User: The target is KorD, the delta subunit of Archaeoglobus fulgidus 2-ketoglutarate ferredoxin oxidoreductase: MYAVVVDLNLCKKCGICSEICPKGVFGEGGSVLNGRKCSGCRLCELYCPDFAIEVFRVGGDGADSGE

The starting antibody Fv: VH: EVQLVESGGGLVQPGGSLRLSCAASGFTSRFYVIHWVRQAPGKGLEWVASIWPRFDLISYADSVKGRFTISADTSKNTAYLQMNSLRAEDTAVYYCARETIDYDSDDPDNFRPTTYWGQGTLVTVSS VL: DIQMTQSPSSLSASVGDRVTITCRASQSKRTFFAWYQQKPGKAPKLLIYSDSRLQSGVPSRFSGSRSGTDFTLTISSLQPEDFATYYCQQQLYLTWTFGQGTKVEIK

Here is the predicted structure of the unmutated complex.
């Protein structure tokens, strides 16, 4: 399971992450809409010109958390 | 099939200029980045410059900043490296490399950057 | 600017040997790592991408791993076609950095 975080102090809302994400994780302006769909490819992290995105593997048993 | 062909290499005097081309064919991904990488005779690989044409985003190595200009003509599926104020240390085989984002056939839940390389074009800067 | 230190610069090995090549980078955050093979007169060939993923068509005897800023390419049982020069490569945004290369020679 993966978590995606956008540092809003760095992000200039270019929209690149939304265009490149194959899983539709991001909405307009780099907002995280569907973080649960992240497959951990890290394309958004790699190609962000503002270095604003971080993807990490998270552990979670029954707390796979739709919550 | 996919193909990258570099051209424009040759012999030039110090202080001169050359323009390299990287023509692509057969690629279907709408996301791609073009890199120029050089290799001096008997030496290792050195990254030179990159362009992401979709967003007009560009990066240069410090060794070429201010002297080289990378560009692309998406209608011709071709990238260029304009090299000015050439020096002897710029002598190398220049490769273009095309980075694409493809479906990973071995992991269908992932997409991967895949890199394709041309054959290289030799640039010699000598008096 | 990212610094890459690749070791060893050369090694001699026999067919069947386990070969390990390492790279240390000055930075790992927001980066992808790759390993390339290059034979004389040829363009580099991608072996490993995204730190440890095997490129399509590359034999499974090749593997890559990452621990922080330390990166390792392993060839589990060296074959005659594996005698070549190997480069690690780090990508940060649009910037690439290559290691100095490791020449693997027949013993």
């Amino acid at each position: 399971m993966y978590a995606v975080v956008v540092d809003l102090n760095l992000c200039k809302k270019c929209g690149i992450c939304s265009e490149i994400c194959p899983k539709g994780v991001f909405g307009e302006g780099g907002s995280v809409l569907n973080g649960r769909k992240c497959s951990g490819c890290r394309l958004c992290e790699l190609y962000c010109p503002d270095f604003a995105i971080e993807v990490f593997r998270v552990g979670g048993d029954g707390a796979d958390s739709g919550e | 099939e996919v193909q990258l062909v570099e051209s424009g290499g040759g012999l030039v005097q110090p202080g001169g200029s050359l323009r390299l081309s990287c023509a692509a064919s057969g690629f279907t991904s709408r996301f791609y980045v073009i890199h120029w990488v050089r290799q001096a005779p008997g030496k290792g690989l050195e990254w030179v410059a990159s362009i992401w044409p979709r967003f007009d985003l560009i990066s240069y190595a410090d060794s070429v900043k201010g002297r080289f200009t990378i560009s692309a003509d998406t209608s011709k599926n071709t990238a260029y490296l304009q090299m000015n104020s050439l020096r002897a240390e710029d002598t190398a085989v220049y490769y273009c490399a095309r980075e694409t984002i493809d479906y990973d056939s071995d992991d269908p839940d992932n997409f991967r950057p895949t890199t394709y390389w041309g054959q290289g074009t030799l640039v010699t800067v000598s008096s | 600017d990212i610094q890459m230190t690749q070791s060893p610069s050369s090694l001699s090995a026999s067919v069947g040997d386990r070969v390990t090549i390492t790279c240390r980078a000055s930075q790992s955050k927001r980066t992808f790592f790759a390993w390339y093979q290059q034979k004389p007169g040829k363009a580099p060939k991608l072996l490993i991408y995204s730190d440890s993923r095997l490129q399509s068509g590359v034999p499974s005897r090749f593997s890559g791993s990452r621990s922080g800023t330390d990166f390792t390419l392993t060839i589990s049982s060296l074959q005659p076609e594996d005698f070549a020069t190997y480069y690690c490569q780090q990508q940060l945004y649009l910037t690439w950095t290559f290691g100095q290369g490791t020449k693997v020679e027949i013993k």

Where do they meet?

Advisor: Around the target's Ile16 to Lys23 and Ser39 to Glu54. H: and L: mark the binder's heavy and light chains, target residues have no prefix, and numbering is sequential along each chain. All structures and binding changes here are computed, not measured. Each step modifies the template, the best design so far.

User: The first step puts arginine in place of H:Leu57, which grazes Ile16, and histidine in place of L:Arg30, which contacts Glu45, Phe51 and Ile53. Is predicted binding weaker or stronger?

Advisor: Stronger, so this becomes the template. H:Arg57 reaches Pro49, while L:His30 keeps its predecessor's contacts except a hydrogen bond to Phe51's backbone. The added packing may help, though neither substitution is tested alone.

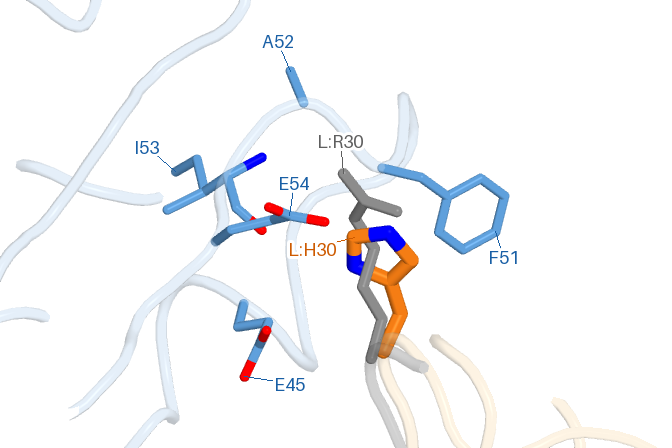
Histidine (orange) in place of L:Arg30 (gray), near the target's Glu45, Phe51 and Ile53 (blue). The close-ups each come from a single predicted structure, whose polar contacts are dashed; the text counts only contacts that most of the models share.

User: Next come tryptophan in place of H:Glu99, which hydrogen-bonds to Tyr47; histidine in place of H:Asp109, which brushes Lys23; and leucine in place of L:Tyr93, which lies against Tyr47, Cys48, Pro49 and Phe51 and bonds backbone to backbone with Leu46. Up, down or flat?

Advisor: Predicted binding is sharply down. H:His109 gains a backbone bond to Lys23, but H:Trp99 only packs against Tyr47, and L:Leu93 loses Cys48 and Leu46. Leucine may fit this patch less well than a flat ring.

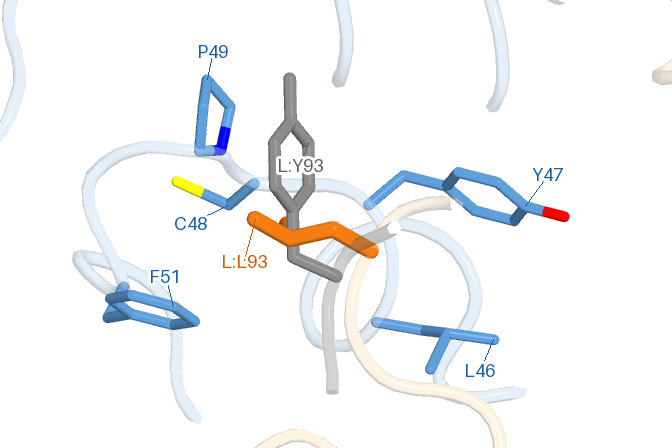
Leucine in place of L:Tyr93, beside Leu46 through Pro49 and Phe51.

User: Consider isoleucine in place of H:Asp109, near Lys23, and aspartate in place of H:Asn110, which hydrogen-bonds to Ser39. Is this a gain-of-binding variant?

Advisor: No, it is predicted to be neutral, and the template stays. H:Ile109 makes no lasting contact and H:Asp110 only skims Lys23, so these polar contacts seem dispensable.

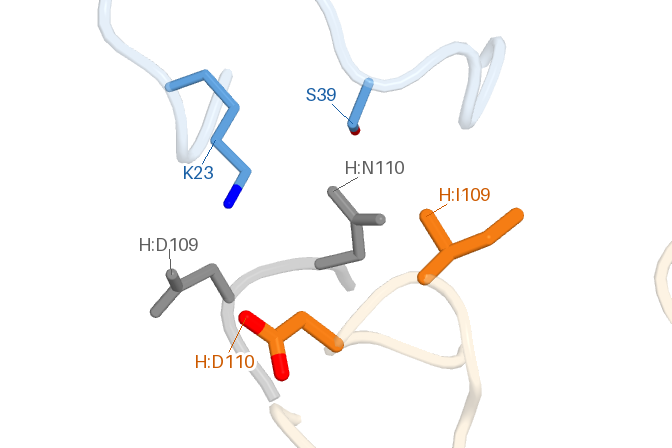
Isoleucine and aspartate in place of H:Asp109 and H:Asn110, overlaid on the new pose near Lys23 and Ser39.

User: Suppose we put glutamate in place of H:Trp52, which covers Ile16, Ile20 and Tyr47; glycine in place of H:Asn110, bonded to Ser39; and tyrosine in place of H:Phe111, against Leu43. Does the binder hold on differently?

Advisor: Yes, it is predicted to lose hold. H:Tyr111 adds Pro22, Cys41 and a bond to Ser39, but the other two lose contact, and L:Tyr93's backbone bond disappears. Uncovering a hydrophobic patch is the likely cost.

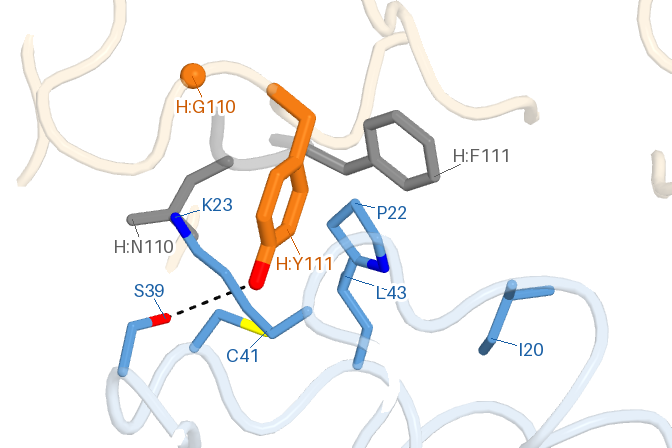
Glycine and tyrosine in place of H:Asn110 and H:Phe111, near Pro22, Ser39, Cys41 and Leu43.

User: Take lysine in place of H:Phe55, against Ile16 and Glu19; leucine in place of H:Phe111, against Leu43; and aspartate in place of L:Tyr93, on the Tyr47 patch. Likely stickier?

Advisor: No, predicted to be far less sticky, with a shifted pose. H:Lys55 forms a salt bridge with Glu19, but H:Leu111 and L:Asp93 hardly reach the target. A charge pair apparently cannot replace so much aromatic packing.

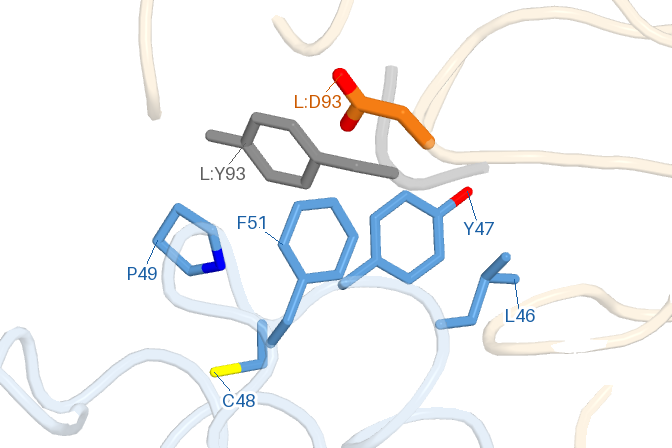
Aspartate in place of L:Tyr93, near Leu46, Tyr47 and Phe51.

User: Weaker or stronger: asparagine in place of H:Phe55, on Ile16 and Glu19; isoleucine in place of H:Glu99, bonded to Tyr47; and leucine in place of L:Phe32, on Arg42 and Leu46?

Advisor: Weaker, by prediction. L:Leu32 keeps both partners, but H:Asn55 keeps only Ile16, H:Ile99 merely grazes Tyr47, and L:Tyr93's backbone bond goes. Several small losses may add up.

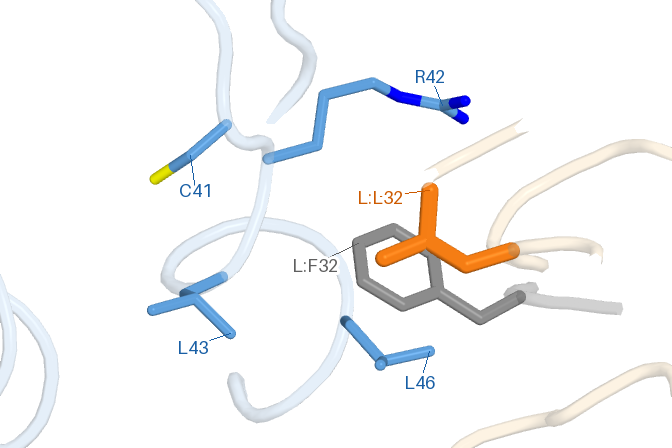
Leucine in place of L:Phe32, beside Arg42 and Leu46.

User: How about aspartate in place of H:Ile34, which has no stable contact; tyrosine in place of H:Phe111, on Leu43; and arginine in place of L:His30, by Glu45, Phe51 and Ile53? Up, down or flat?

Advisor: Predicted flat, so nothing carries forward. H:Asp34 stays off the target, H:Tyr111 moves to Pro22, and L:Arg30 regains its bond to Phe51's backbone. Light-chain salt bridges to Arg42 and Glu54 vanish, perhaps offsetting any benefit.

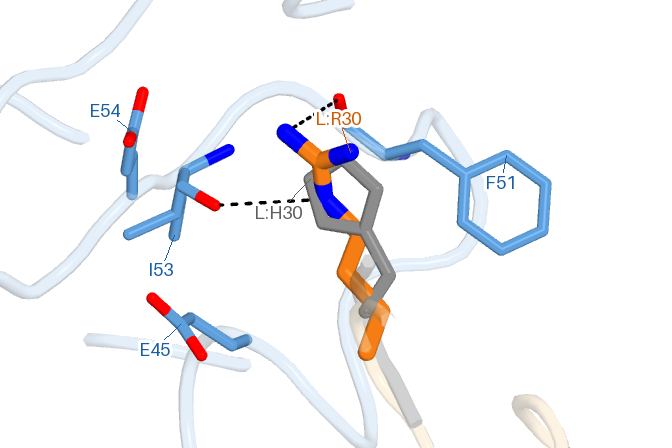
Arginine in place of L:His30, near Glu45, Phe51, Ile53 and Glu54.

User: Now isoleucine in place of H:Val33, which lacks a stable contact; tyrosine in place of H:Phe111, on Leu43; and arginine in place of L:Leu92, on Phe51. Does this count as a gain?

Advisor: Yes, it gains predicted binding and becomes the template. H:Ile33 reaches Tyr47, H:Tyr111 rests on Pro22 and Cys41, and L:Arg92 keeps Phe51. Isoleucine's extra carbon plausibly fills a gap, but the credit cannot be divided.

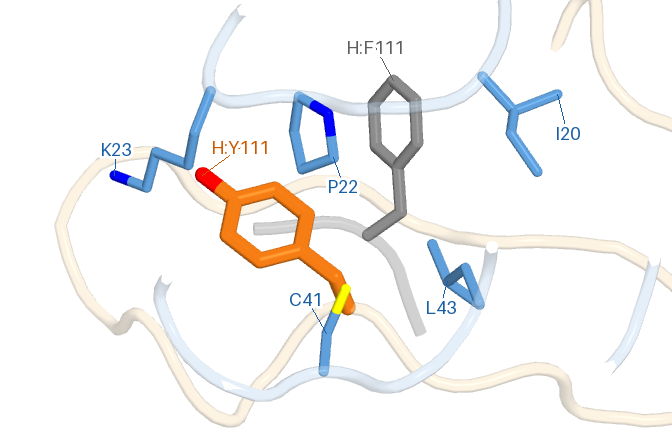
Tyrosine in place of H:Phe111, near Pro22, Cys41 and Leu43.

User: Does the hold change with isoleucine in place of H:Arg54, salt-bridged to Glu19; tyrosine in place of L:Arg92, on Phe51; and leucine in place of L:Tyr93, on the Tyr47 patch?

Advisor: Yes, the modelled hold is much weaker, and the pose moves. H:Ile54 loses Glu19, which H:Arg30 picks up, and L:Tyr92 keeps Phe51. L:Leu93 again misses Cys48 and the Leu46 bond, making it the leading suspect.

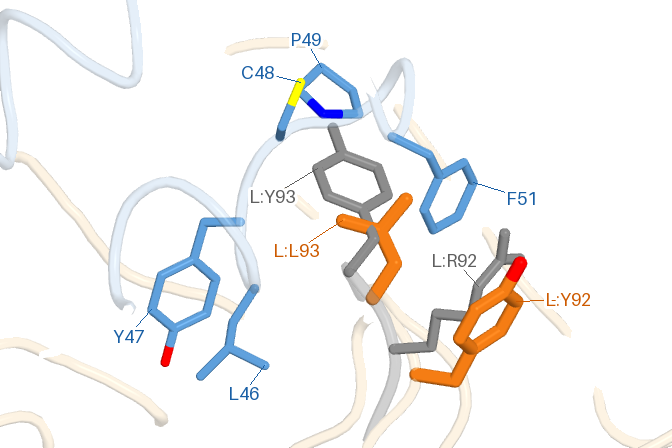
Tyrosine and leucine in place of L:Arg92 and L:Tyr93, beside Leu46, Tyr47 and Phe51.

User: Is the binder likely stickier with arginine in place of L:His30, on Phe51, and glycine in place of L:Tyr93, spanning Leu46 to Phe51?

Advisor: No, far less sticky in the prediction. L:Arg30 adds a bond to Ile53's backbone and a salt bridge to Glu54. L:Gly93 preserves the Leu46 bond but none of the packing, suggesting that the side chain itself matters.

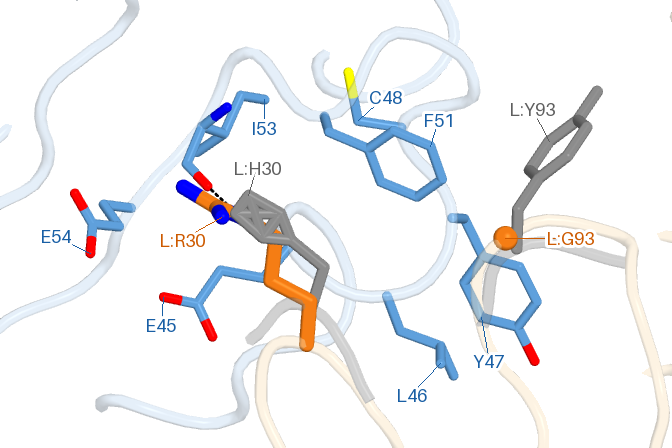
Arginine and glycine in place of L:His30 and L:Tyr93, near Leu46, Phe51 and Glu54.

User: Weaker or stronger: methionine in place of H:Ser105, which brushes Lys23, and tyrosine in place of L:Arg92, on Phe51?

Advisor: Predicted weaker. H:Met105 finds no partner and L:Tyr92 keeps Phe51, which explains little. The cost may be indirect, since H:Tyr103 and L:Tyr93 lose their hydrogen bonds to the backbones of Ile20 and Leu46.

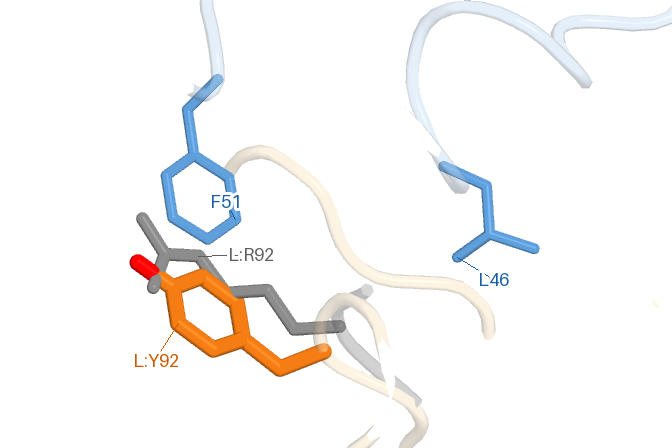
Tyrosine in place of L:Arg92, beside Leu46 and Phe51.

User: Up, down or flat for tyrosine in place of H:Arg54, paired with Glu19, and isoleucine in place of L:Tyr93, on the Tyr47 patch?

Advisor: Down steeply, as modelled. H:Tyr54 only skims Glu19, and H:Arg30 again takes over the bridge. L:Ile93, like leucine, loses Cys48 and the Leu46 bond, so hydrophobicity alone seems insufficient there.

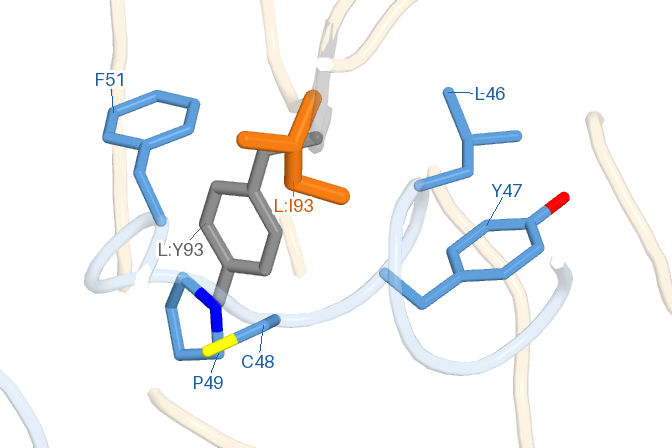
Isoleucine in place of L:Tyr93, near Leu46, Tyr47 and Cys48.

User: Is there a gain from methionine in place of H:Phe55, on Ile16 and Glu19, with isoleucine in place of L:Tyr93, spanning Leu46 to Phe51?

Advisor: No, it loses predicted binding. H:Met55 trades Glu19 for Cys14, and L:Ile93 keeps only Tyr47 and Phe51. The drop is smaller than in the previous step, perhaps because H:Arg54 remains or because H:Arg57 now pairs with Asp50.

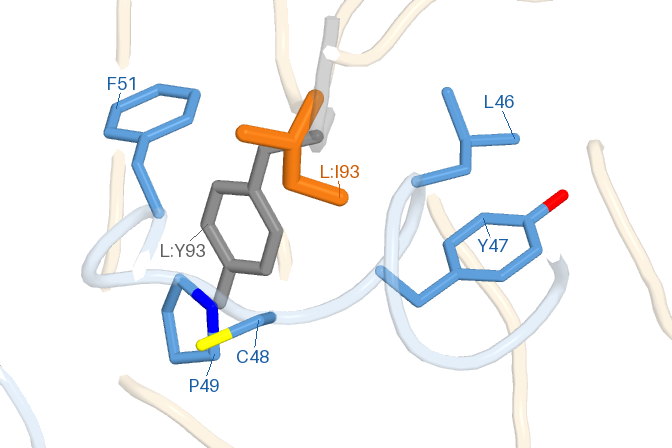
Isoleucine in place of L:Tyr93, near Tyr47, Pro49 and Phe51.

User: Take glutamine in place of H:Tyr32, without stable contacts; valine in place of H:Glu99, bonded to Tyr47; and methionine in place of H:Pro113, which grazes Leu43, Leu46 and Tyr47. Any difference in hold?

Advisor: Not really; the prediction is about the same, and the template stays. H:Gln32 remains off the target and H:Val99 scarcely meets Tyr47, but H:Met113 packs against it. That packing may compensate for the missing hydrogen bond.

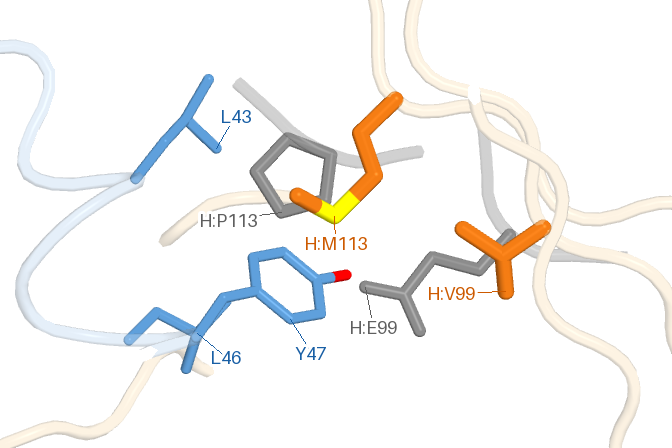
Valine and methionine in place of H:Glu99 and H:Pro113, near Leu43, Leu46 and Tyr47.

User: Is it likely stickier with valine in place of L:Phe32, on Arg42 and Leu46, and alanine in place of L:Arg92, on Phe51?

Advisor: No, predicted less sticky. L:Val32 loses Arg42, L:Ala92 loses Phe51, and Leu46 loses both L:Gln91's packing and L:Tyr93's bond. The shorter side chains probably leave this edge underfilled.

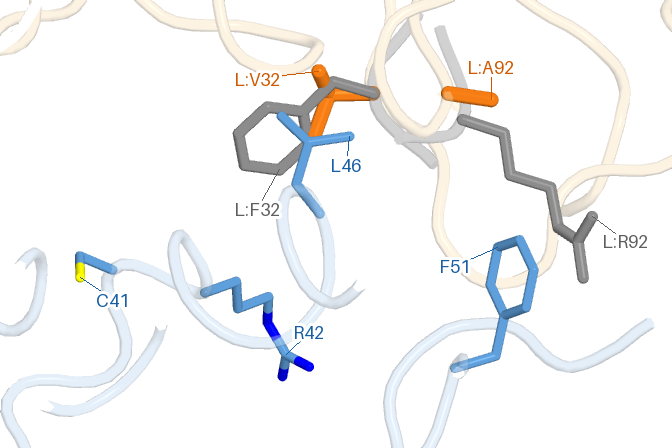
Valine and alanine in place of L:Phe32 and L:Arg92, near Arg42, Leu46 and Phe51.

User: Which design comes out best, and what does this target want?

Advisor: The template from step eight, with H:Ile33, H:Arg57, H:Tyr111, L:His30 and L:Arg92. It has a confidently modelled interface and is predicted to bind far better than the start: VH: EVQLVESGGGLVQPGGSLRLSCAASGFTSRFYIIHWVRQAPGKGLEWVASIWPRFDRISYADSVKGRFTISADTSKNTAYLQMNSLRAEDTAVYYCARETIDYDSDDPDNYRPTTYWGQGTLVTVSS VL: DIQMTQSPSSLSASVGDRVTITCRASQSKHTFFAWYQQKPGKAPKLLIYSDSRLQSGVPSRFSGSRSGTDFTLTISSLQPEDFATYYCQQQRYLTWTFGQGTKVEIK

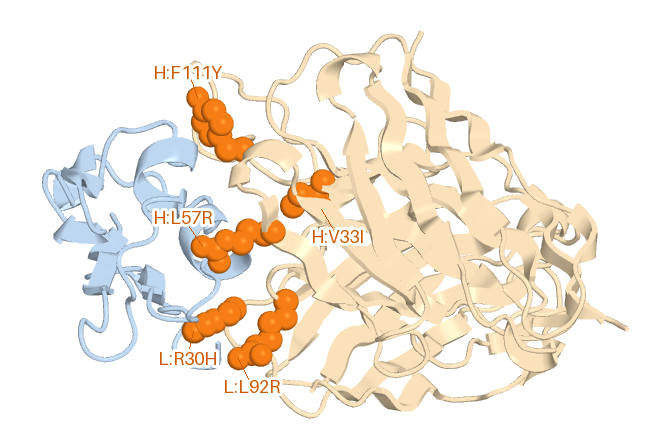
The final complex, with the target pale blue, the binder pale orange and changed side chains as orange spheres.

The predictions favor nonpolar packing around Tyr47. Keep tyrosine at L:93, with its backbone bond to Leu46: every variant replacing it fares worse, though always alongside other substitutions. Keep aromatics at H:Trp52 and H:Phe55 over Ile16 and at L:Phe32 against Arg42 and Leu46, plus the positive H:Arg54 opposite Glu19.

The improved designs add a slightly larger hydrophobe at H:33, a long side chain at H:57 reaching Pro49, and tyrosine at H:111 on Pro22, while L:30 and L:92 stay against Phe51. H:109 and H:110 look tolerant, and H:Glu99 seems replaceable when other packing on Tyr47 is added. Avoid shrinking the contacting aromatics or trading them for charges, since new salt bridges do not rescue predicted binding in those variants.